# Substitutions in a nanobody against an ABM domain-containing protein

The target is an ABM domain-containing protein from Oscillospiraceae.

Target sequence: MLLLSVKYTARPGGGEKFVREITDSGILDAVRAEDGCISYDYYFSAESPDTVLLIEKWASPEQQEAHIQSAHMAELMNIKEKYILNTAVEKVVL

Starting nanobody, numbered sequentially along its chain: DVQLQASGGGSVQAGGSLRLSCVASQNINDNDLVGWYRQVPGSQRERVALIYNDFTSYAGSVEGRFTISRDNAKNSIYLQMNNLKPEDSAVYYCRAIIPRVYWGQGTQVTVSS

Every structure and binding outcome here is a computed prediction, not a laboratory measurement.

## S57K

With S57K, does the binder become less sticky toward the target? No, it is predicted to become stickier. Ser57 in the binder's CDR2 only grazes the target's Asp29, whereas the longer, positively charged lysine lies against it and forms a salt bridge, the likely source of the gain. The binder's Arg47 also replaces its Tyr37 in hydrogen bonding to the target's Asp24 backbone. This mutant becomes the best design so far.

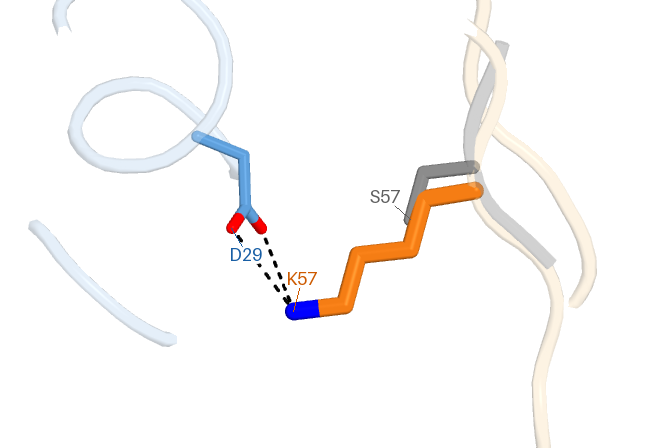
S57K beside the target's Asp29, with the old side chain gray, the new one orange and target residues blue. Only one of the repeated predictions is pictured each time, with dashes for its possible hydrogen bonds; the text counts only contacts that most of the models share.

## D32N, N53R and P99S

What should we expect of D32N, N53R and P99S? Binding likely improves over the best design so far. In CDR2, Asn53 has no steady partner, but arginine reaches the target's Asp35 in a salt bridge. In CDR3, serine gives up proline's packing against the target's Ala71 and Ala74, while CDR1 position 32 stays peripheral. The new charge pair is a plausible cause, though it is not tested alone. All three substitutions carry forward.

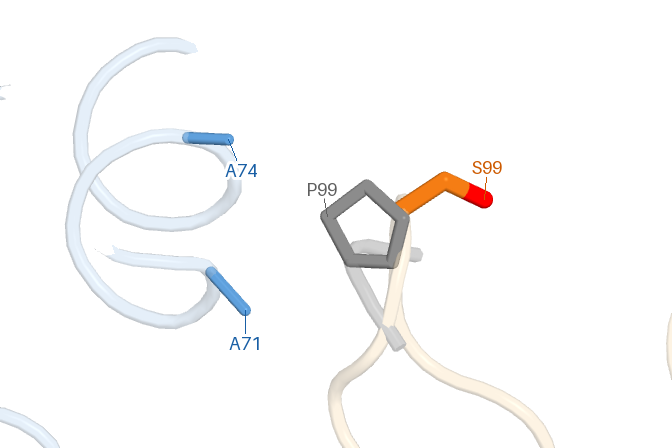
P99S with the target's Ala71 and Ala74.

## Y52R, F55L and I97L

Are Y52R, F55L and I97L tolerated without loss of affinity? No, predicted affinity falls sharply, and the mutant cannot be placed reliably on the target. The binder's Tyr52 normally covers the target's Ala30, Ala33, Glu34 and His72, its Phe55 rests against Asp29 and Ala33, and its Ile97 against Ile27 and Glu75. A flexible, charged arginine may be a poor replacement for the tyrosine ring, but the three effects cannot be separated. None is kept.

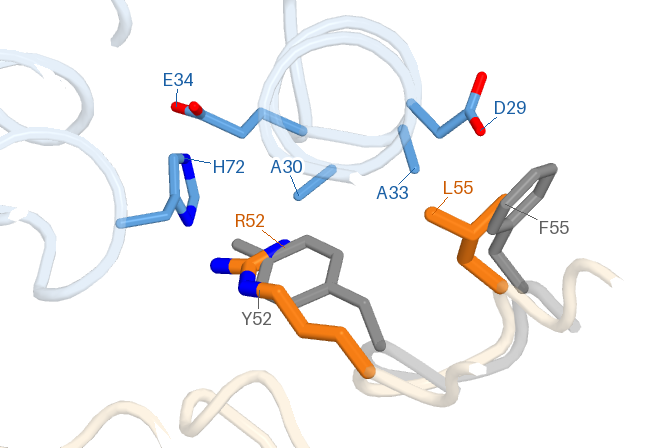
Y52R and F55L with the target's Asp29, Ala30, Ala33, Glu34 and His72.

## N31R, Y52F and R100M

Would N31R, Y52F and R100M compromise the binder's hold? Yes, the modelled hold weakens. Phe52 keeps all of tyrosine's partners, and binder positions 31 in CDR1 and 100 in CDR3 only skim the target before and after. The binder's Arg53 even adds a hydrogen bond to the target's Ala33 backbone. These contacts do not explain the decline, and the mutant is dropped.

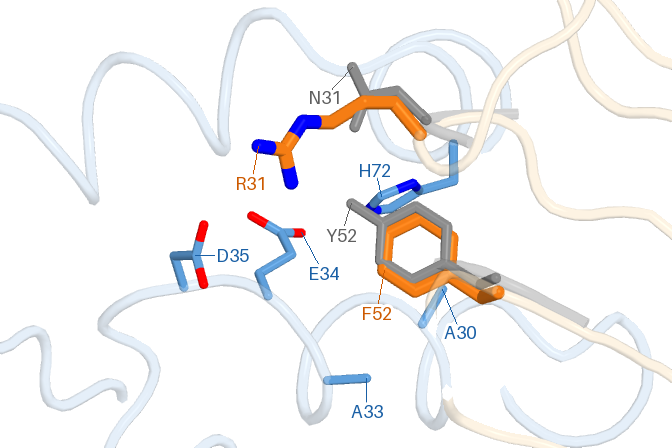
Y52F and N31R with the target's Ala30, Ala33, Glu34, Asp35 and His72.

## L33M, K57S and S99V

Are L33M, K57S and S99V a good idea or a bad one? A very bad one by the prediction, which finds no dependable binding position. K57S removes the side chain that pairs with the target's Asp29. Methionine replaces a CDR1 leucine seated against the target's Gly26 and Ala30, and valine replaces a marginal serine. Losing the charge pair while disturbing that seat may be too much at once. The best design so far stands.

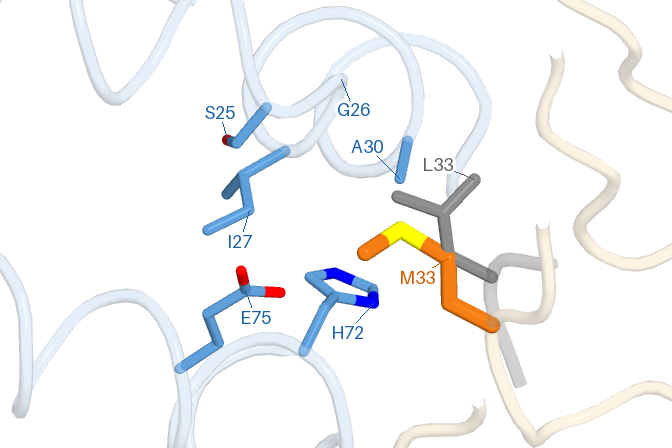
L33M with the target's Ser25, Gly26, Ile27, Ala30, His72 and Glu75.

## I98L and V101A

Would the binder bind better or worse after I98L and V101A? Better, according to the prediction. Both lie in CDR3, where position 98 merely brushes the target's Ala71 with either residue. Val101 leans on the target's Glu75, whereas Ala101 hydrogen bonds to it through its own backbone. Perhaps the smaller side chain lets the main chain approach. Both substitutions carry forward.

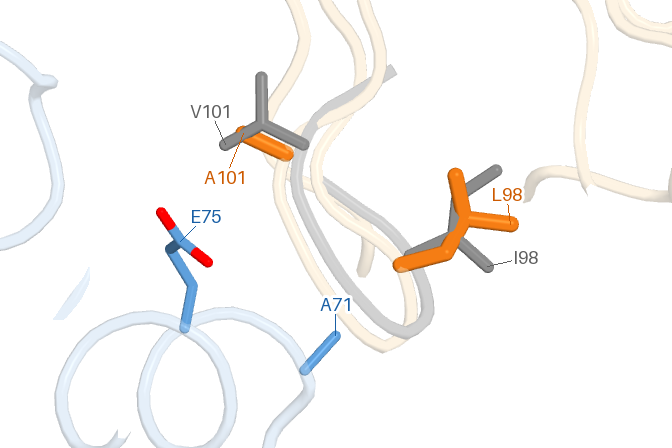
V101A and I98L with the target's Ala71 and Glu75.

## Y52F, R53K and R95S

Do Y52F, R53K and R95S make the binder less sticky? No, it is predicted to be about equally sticky. Phe52 covers the same patch as tyrosine, and Lys53 preserves the salt bridge to the target's Asp35. In CDR3, Ser95 loses arginine's hydrogen bond to the target's Ser25 backbone, apparently at little net cost. With nothing gained, the best design so far stays.

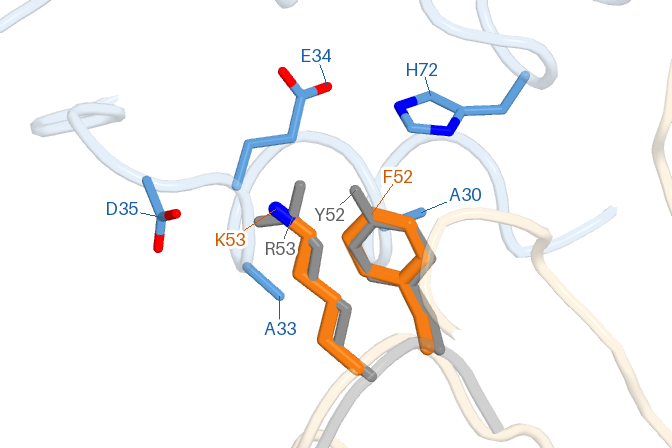
Y52F and R53K with the target's Ala30, Ala33, Glu34, Asp35 and His72.

## N31T and R100T

What is the expected outcome of N31T and R100T? Binding is likely impaired relative to the best design so far. The binder's Thr31, like asparagine, only grazes the target's Ala71 and His72. Its Thr100 makes a hydrogen bond to the target's Glu75, which arginine merely brushes. An added hydrogen bond is thus no guarantee of improvement, and the contacts leave this loss unexplained. Neither substitution is kept.

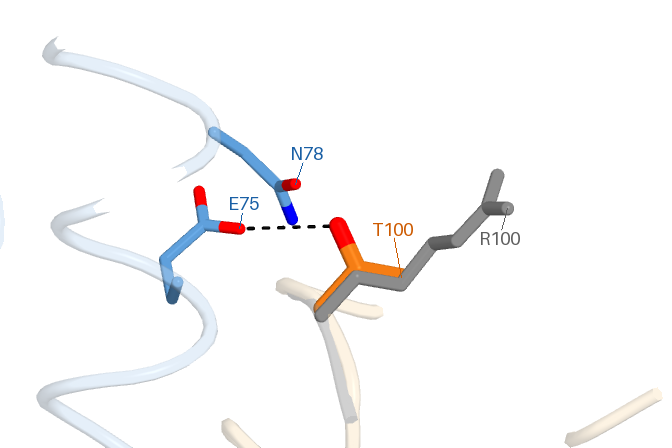
R100T with the target's Glu75 and Asn78.

## L50W

Is L50W tolerated without loss of affinity? No, a large loss is predicted. Leu50 in the binder's CDR2 sits lightly over the target's Ser25, Gly26 and Asp29. Tryptophan presses against Asp29, and the binder's Phe55 loses its own packing there. Although the binder's Tyr37 and Arg95 gain contacts, the bulky ring probably crowds this site. Leucine stays.

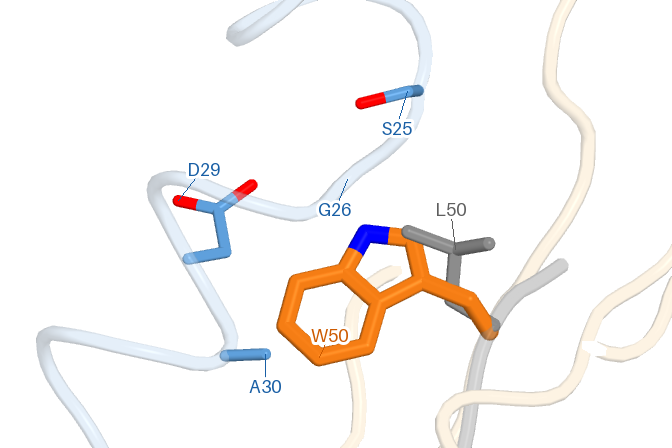
L50W with the target's Ser25, Gly26, Asp29 and Ala30.

## N29D, V34A, F55L and R95Y

Would N29D, V34A, F55L and R95Y compromise the hold? Unlikely, since the computed hold tightens. The binder's CDR1 positions 29 and 34 make no lasting target contact either way, and Leu55 keeps phenylalanine's partners. Tyr95 retains the hydrogen bond to the target's Ser25 backbone and also packs against that residue.

Elsewhere, the binder's Tyr37 regains its bond to the target's Asp24 backbone, its Ile97 settles against Ala71, and its Ala101 against Glu75. This suggests a closer overall fit that no single substitution can claim. All four carry forward.

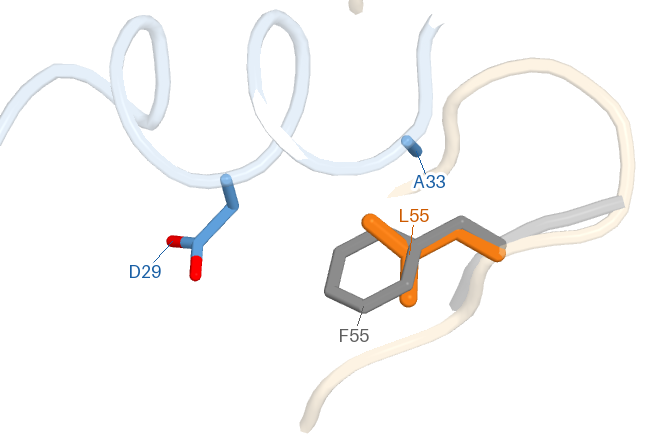
F55L with the target's Asp29 and Ala33.

## Y52F, L55V and Y95R

Are Y52F, L55V and Y95R a good idea or a bad one? A bad one, as predicted binding drops. The binder's Phe52 now misses the target's Glu34, its shorter Val55 no longer reaches Asp29, and its Ile97 loses Ala71 and His72. Arg95 keeps tyrosine's interactions with the target's Ser25, so thinner packing elsewhere is a plausible explanation. The mutant is set aside.

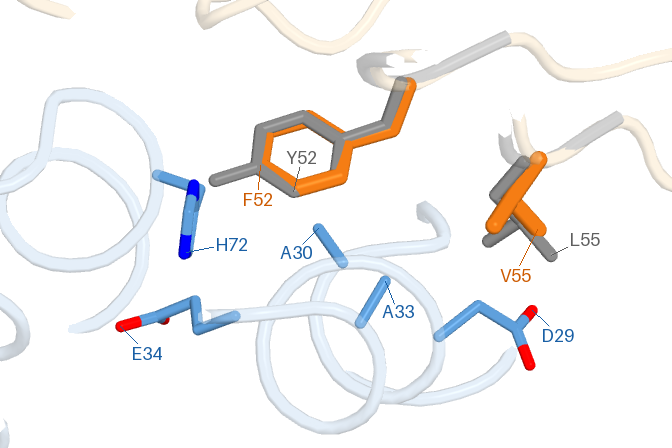
Y52F and L55V with the target's Asp29, Ala30, Ala33, Glu34 and His72.

## Y52W, K57Q and S99N

Would binding be better or worse after Y52W, K57Q and S99N? Neither, as it is predicted to be similar. The binder's Trp52 covers tyrosine's patch, and its Asn99 stays marginal. Neutral Gln57 gives up the salt bridge to the target's Asp29, and the binder's Arg53 loses its bridge to Asp35. The larger ring may compensate, but the contacts do not show this. The best design so far is unchanged.

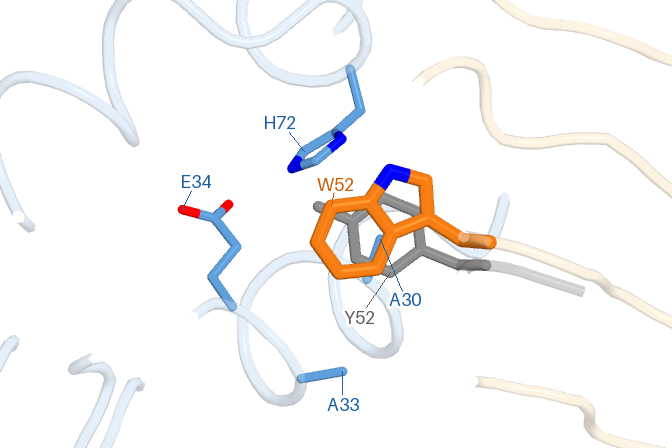
Y52W with the target's Ala30, Ala33, Glu34 and His72.

## I97L, L98F and R100G

With I97L, L98F and R100G, all in CDR3, does the binder become less sticky? Yes, it is predicted to. Leu97 keeps the target's Ile27, His72 and Glu75 but loses Ala71, while Phe98 and Gly100 remain as peripheral as their predecessors. Isoleucine's branching may fit better, or glycine may loosen the loop. None is kept.

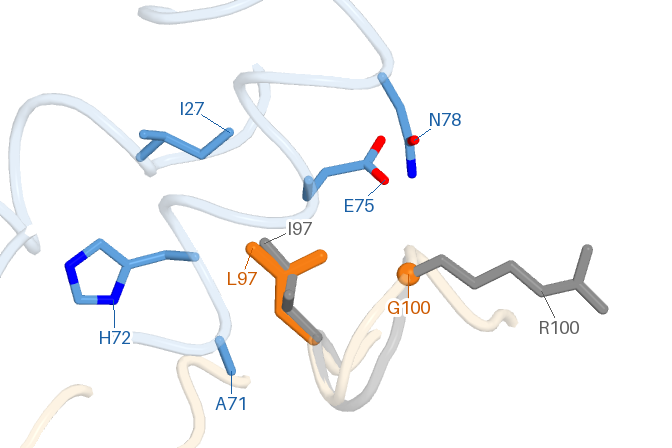
I97L and R100G with the target's Ile27, Ala71, His72, Glu75 and Asn78.

## L33I and A101H

What should we expect of L33I and A101H? Binding is likely far weaker than in the best design so far. The binder's Ile33 leaves the target's Gly26 for Ile27 and His72, keeping Ala30, and its His101 adds a hydrogen bond to Glu75. However, the binder's Arg47 loses its bond to the target's Thr23 backbone, and its Ile97 loses Ala71. The new shapes may shift the binder's seating, and both are discarded.

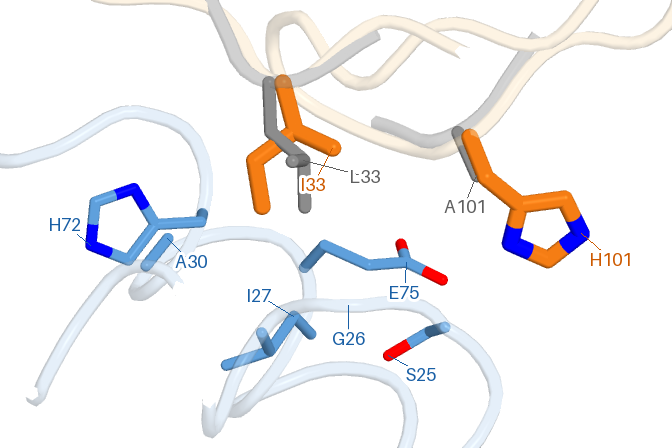
L33I and A101H with the target's Ser25, Gly26, Ile27, Ala30, His72 and Glu75.

## L50D, R53Y, Y95K and I97L

Are L50D, R53Y, Y95K and I97L tolerated? No, predicted affinity collapses, and no trustworthy complex emerges. The binder's Asp50 would put a negative charge near the target's Asp29, and its Tyr53 cannot form a salt bridge with Asp35. The residues resting against the target's Ser25 and Ile27 change too. Charge repulsion is plausible but not isolated, and the mutant is dropped.

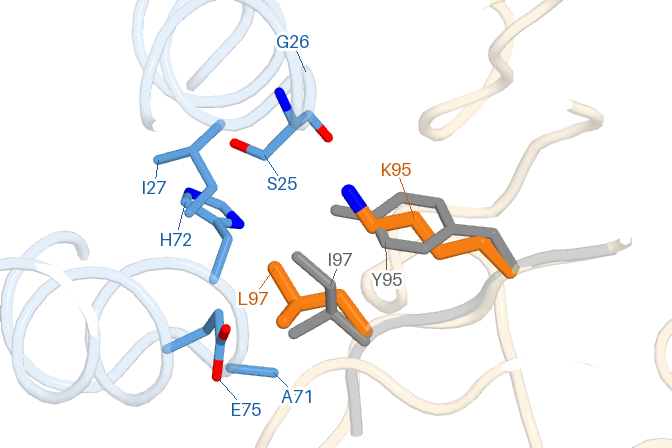
I97L and Y95K laid onto the earlier design's pose, with the target's Ser25, Gly26, Ile27, Ala71, His72 and Glu75.

## L33V, S99N and R100E

Would L33V, S99N and R100E compromise the hold? Unlikely, since the modelled hold stays about the same. The binder's Val33 trades the target's Gly26 and Ala30 for His72, its Leu50 gains Asp29, and its Ile97 loses Ala71, changes that may offset one another. Asn99 and Glu100 stay at the fringe, so charge reversal at binder position 100 appears tolerated here. The best design so far stands.

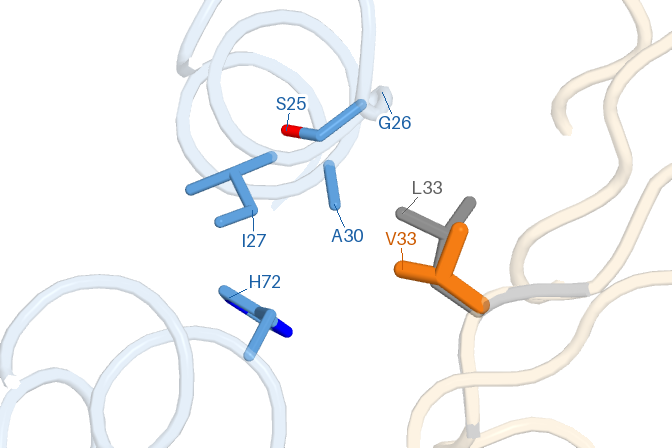
L33V with the target's Ser25, Gly26, Ile27, Ala30 and His72.

## What the target wants from a binder

The overall best design is the mutant completed by N29D, V34A, F55L and R95Y. It is predicted to bind far better than the starting nanobody, with a confidently modelled interface.

Final sequence: DVQLQASGGGSVQAGGSLRLSCVASQNIDDNNLAGWYRQVPGSQRERVALIYRDLTKYAGSVEGRFTISRDNAKNSIYLQMNNLKPEDSAVYYCYAILSRAYWGQGTQVTVSS

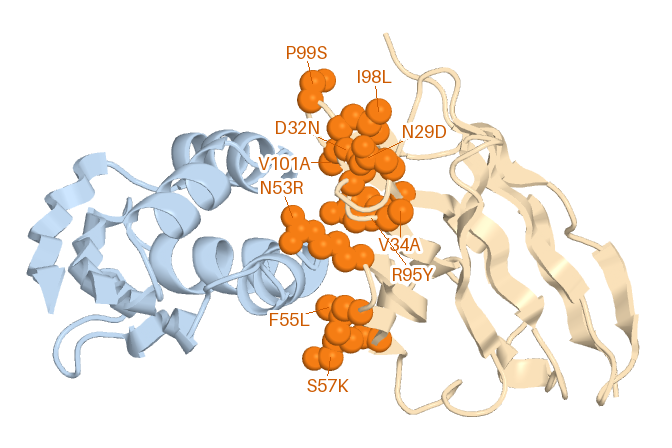
The final complex, with the target pale blue, the binder pale orange and side chains that differ from the start as orange spheres.

The predictions favor an aromatic ring at binder position 52, over the target's Ala30, Ala33, Glu34 and His72. Around it they favor moderately sized hydrophobic side chains: Leu33 against the target's Gly26 and Ala30, Leu55 against Asp29 and Ala33, and Ile97 against Ile27, Ala71, His72 and Glu75.

Positive charges at binder positions 47, 53 and 57 suit the target's Asp29 and Asp35, although one mutant loses the latter two bridges without a net predicted cost. The binder's Tyr37, Arg47 and Tyr95 hydrogen bond to the target's backbone from Thr23 to Ser25, and a small residue at 101 appears to suit Glu75.

Above all, the predictions argue against tryptophan at binder position 50. With less certainty, because they come only in combinations, they also disfavor aspartate at 50, arginine at 52, leucine at 97, histidine at 101, methionine or isoleucine at 33, and replacing Asn31.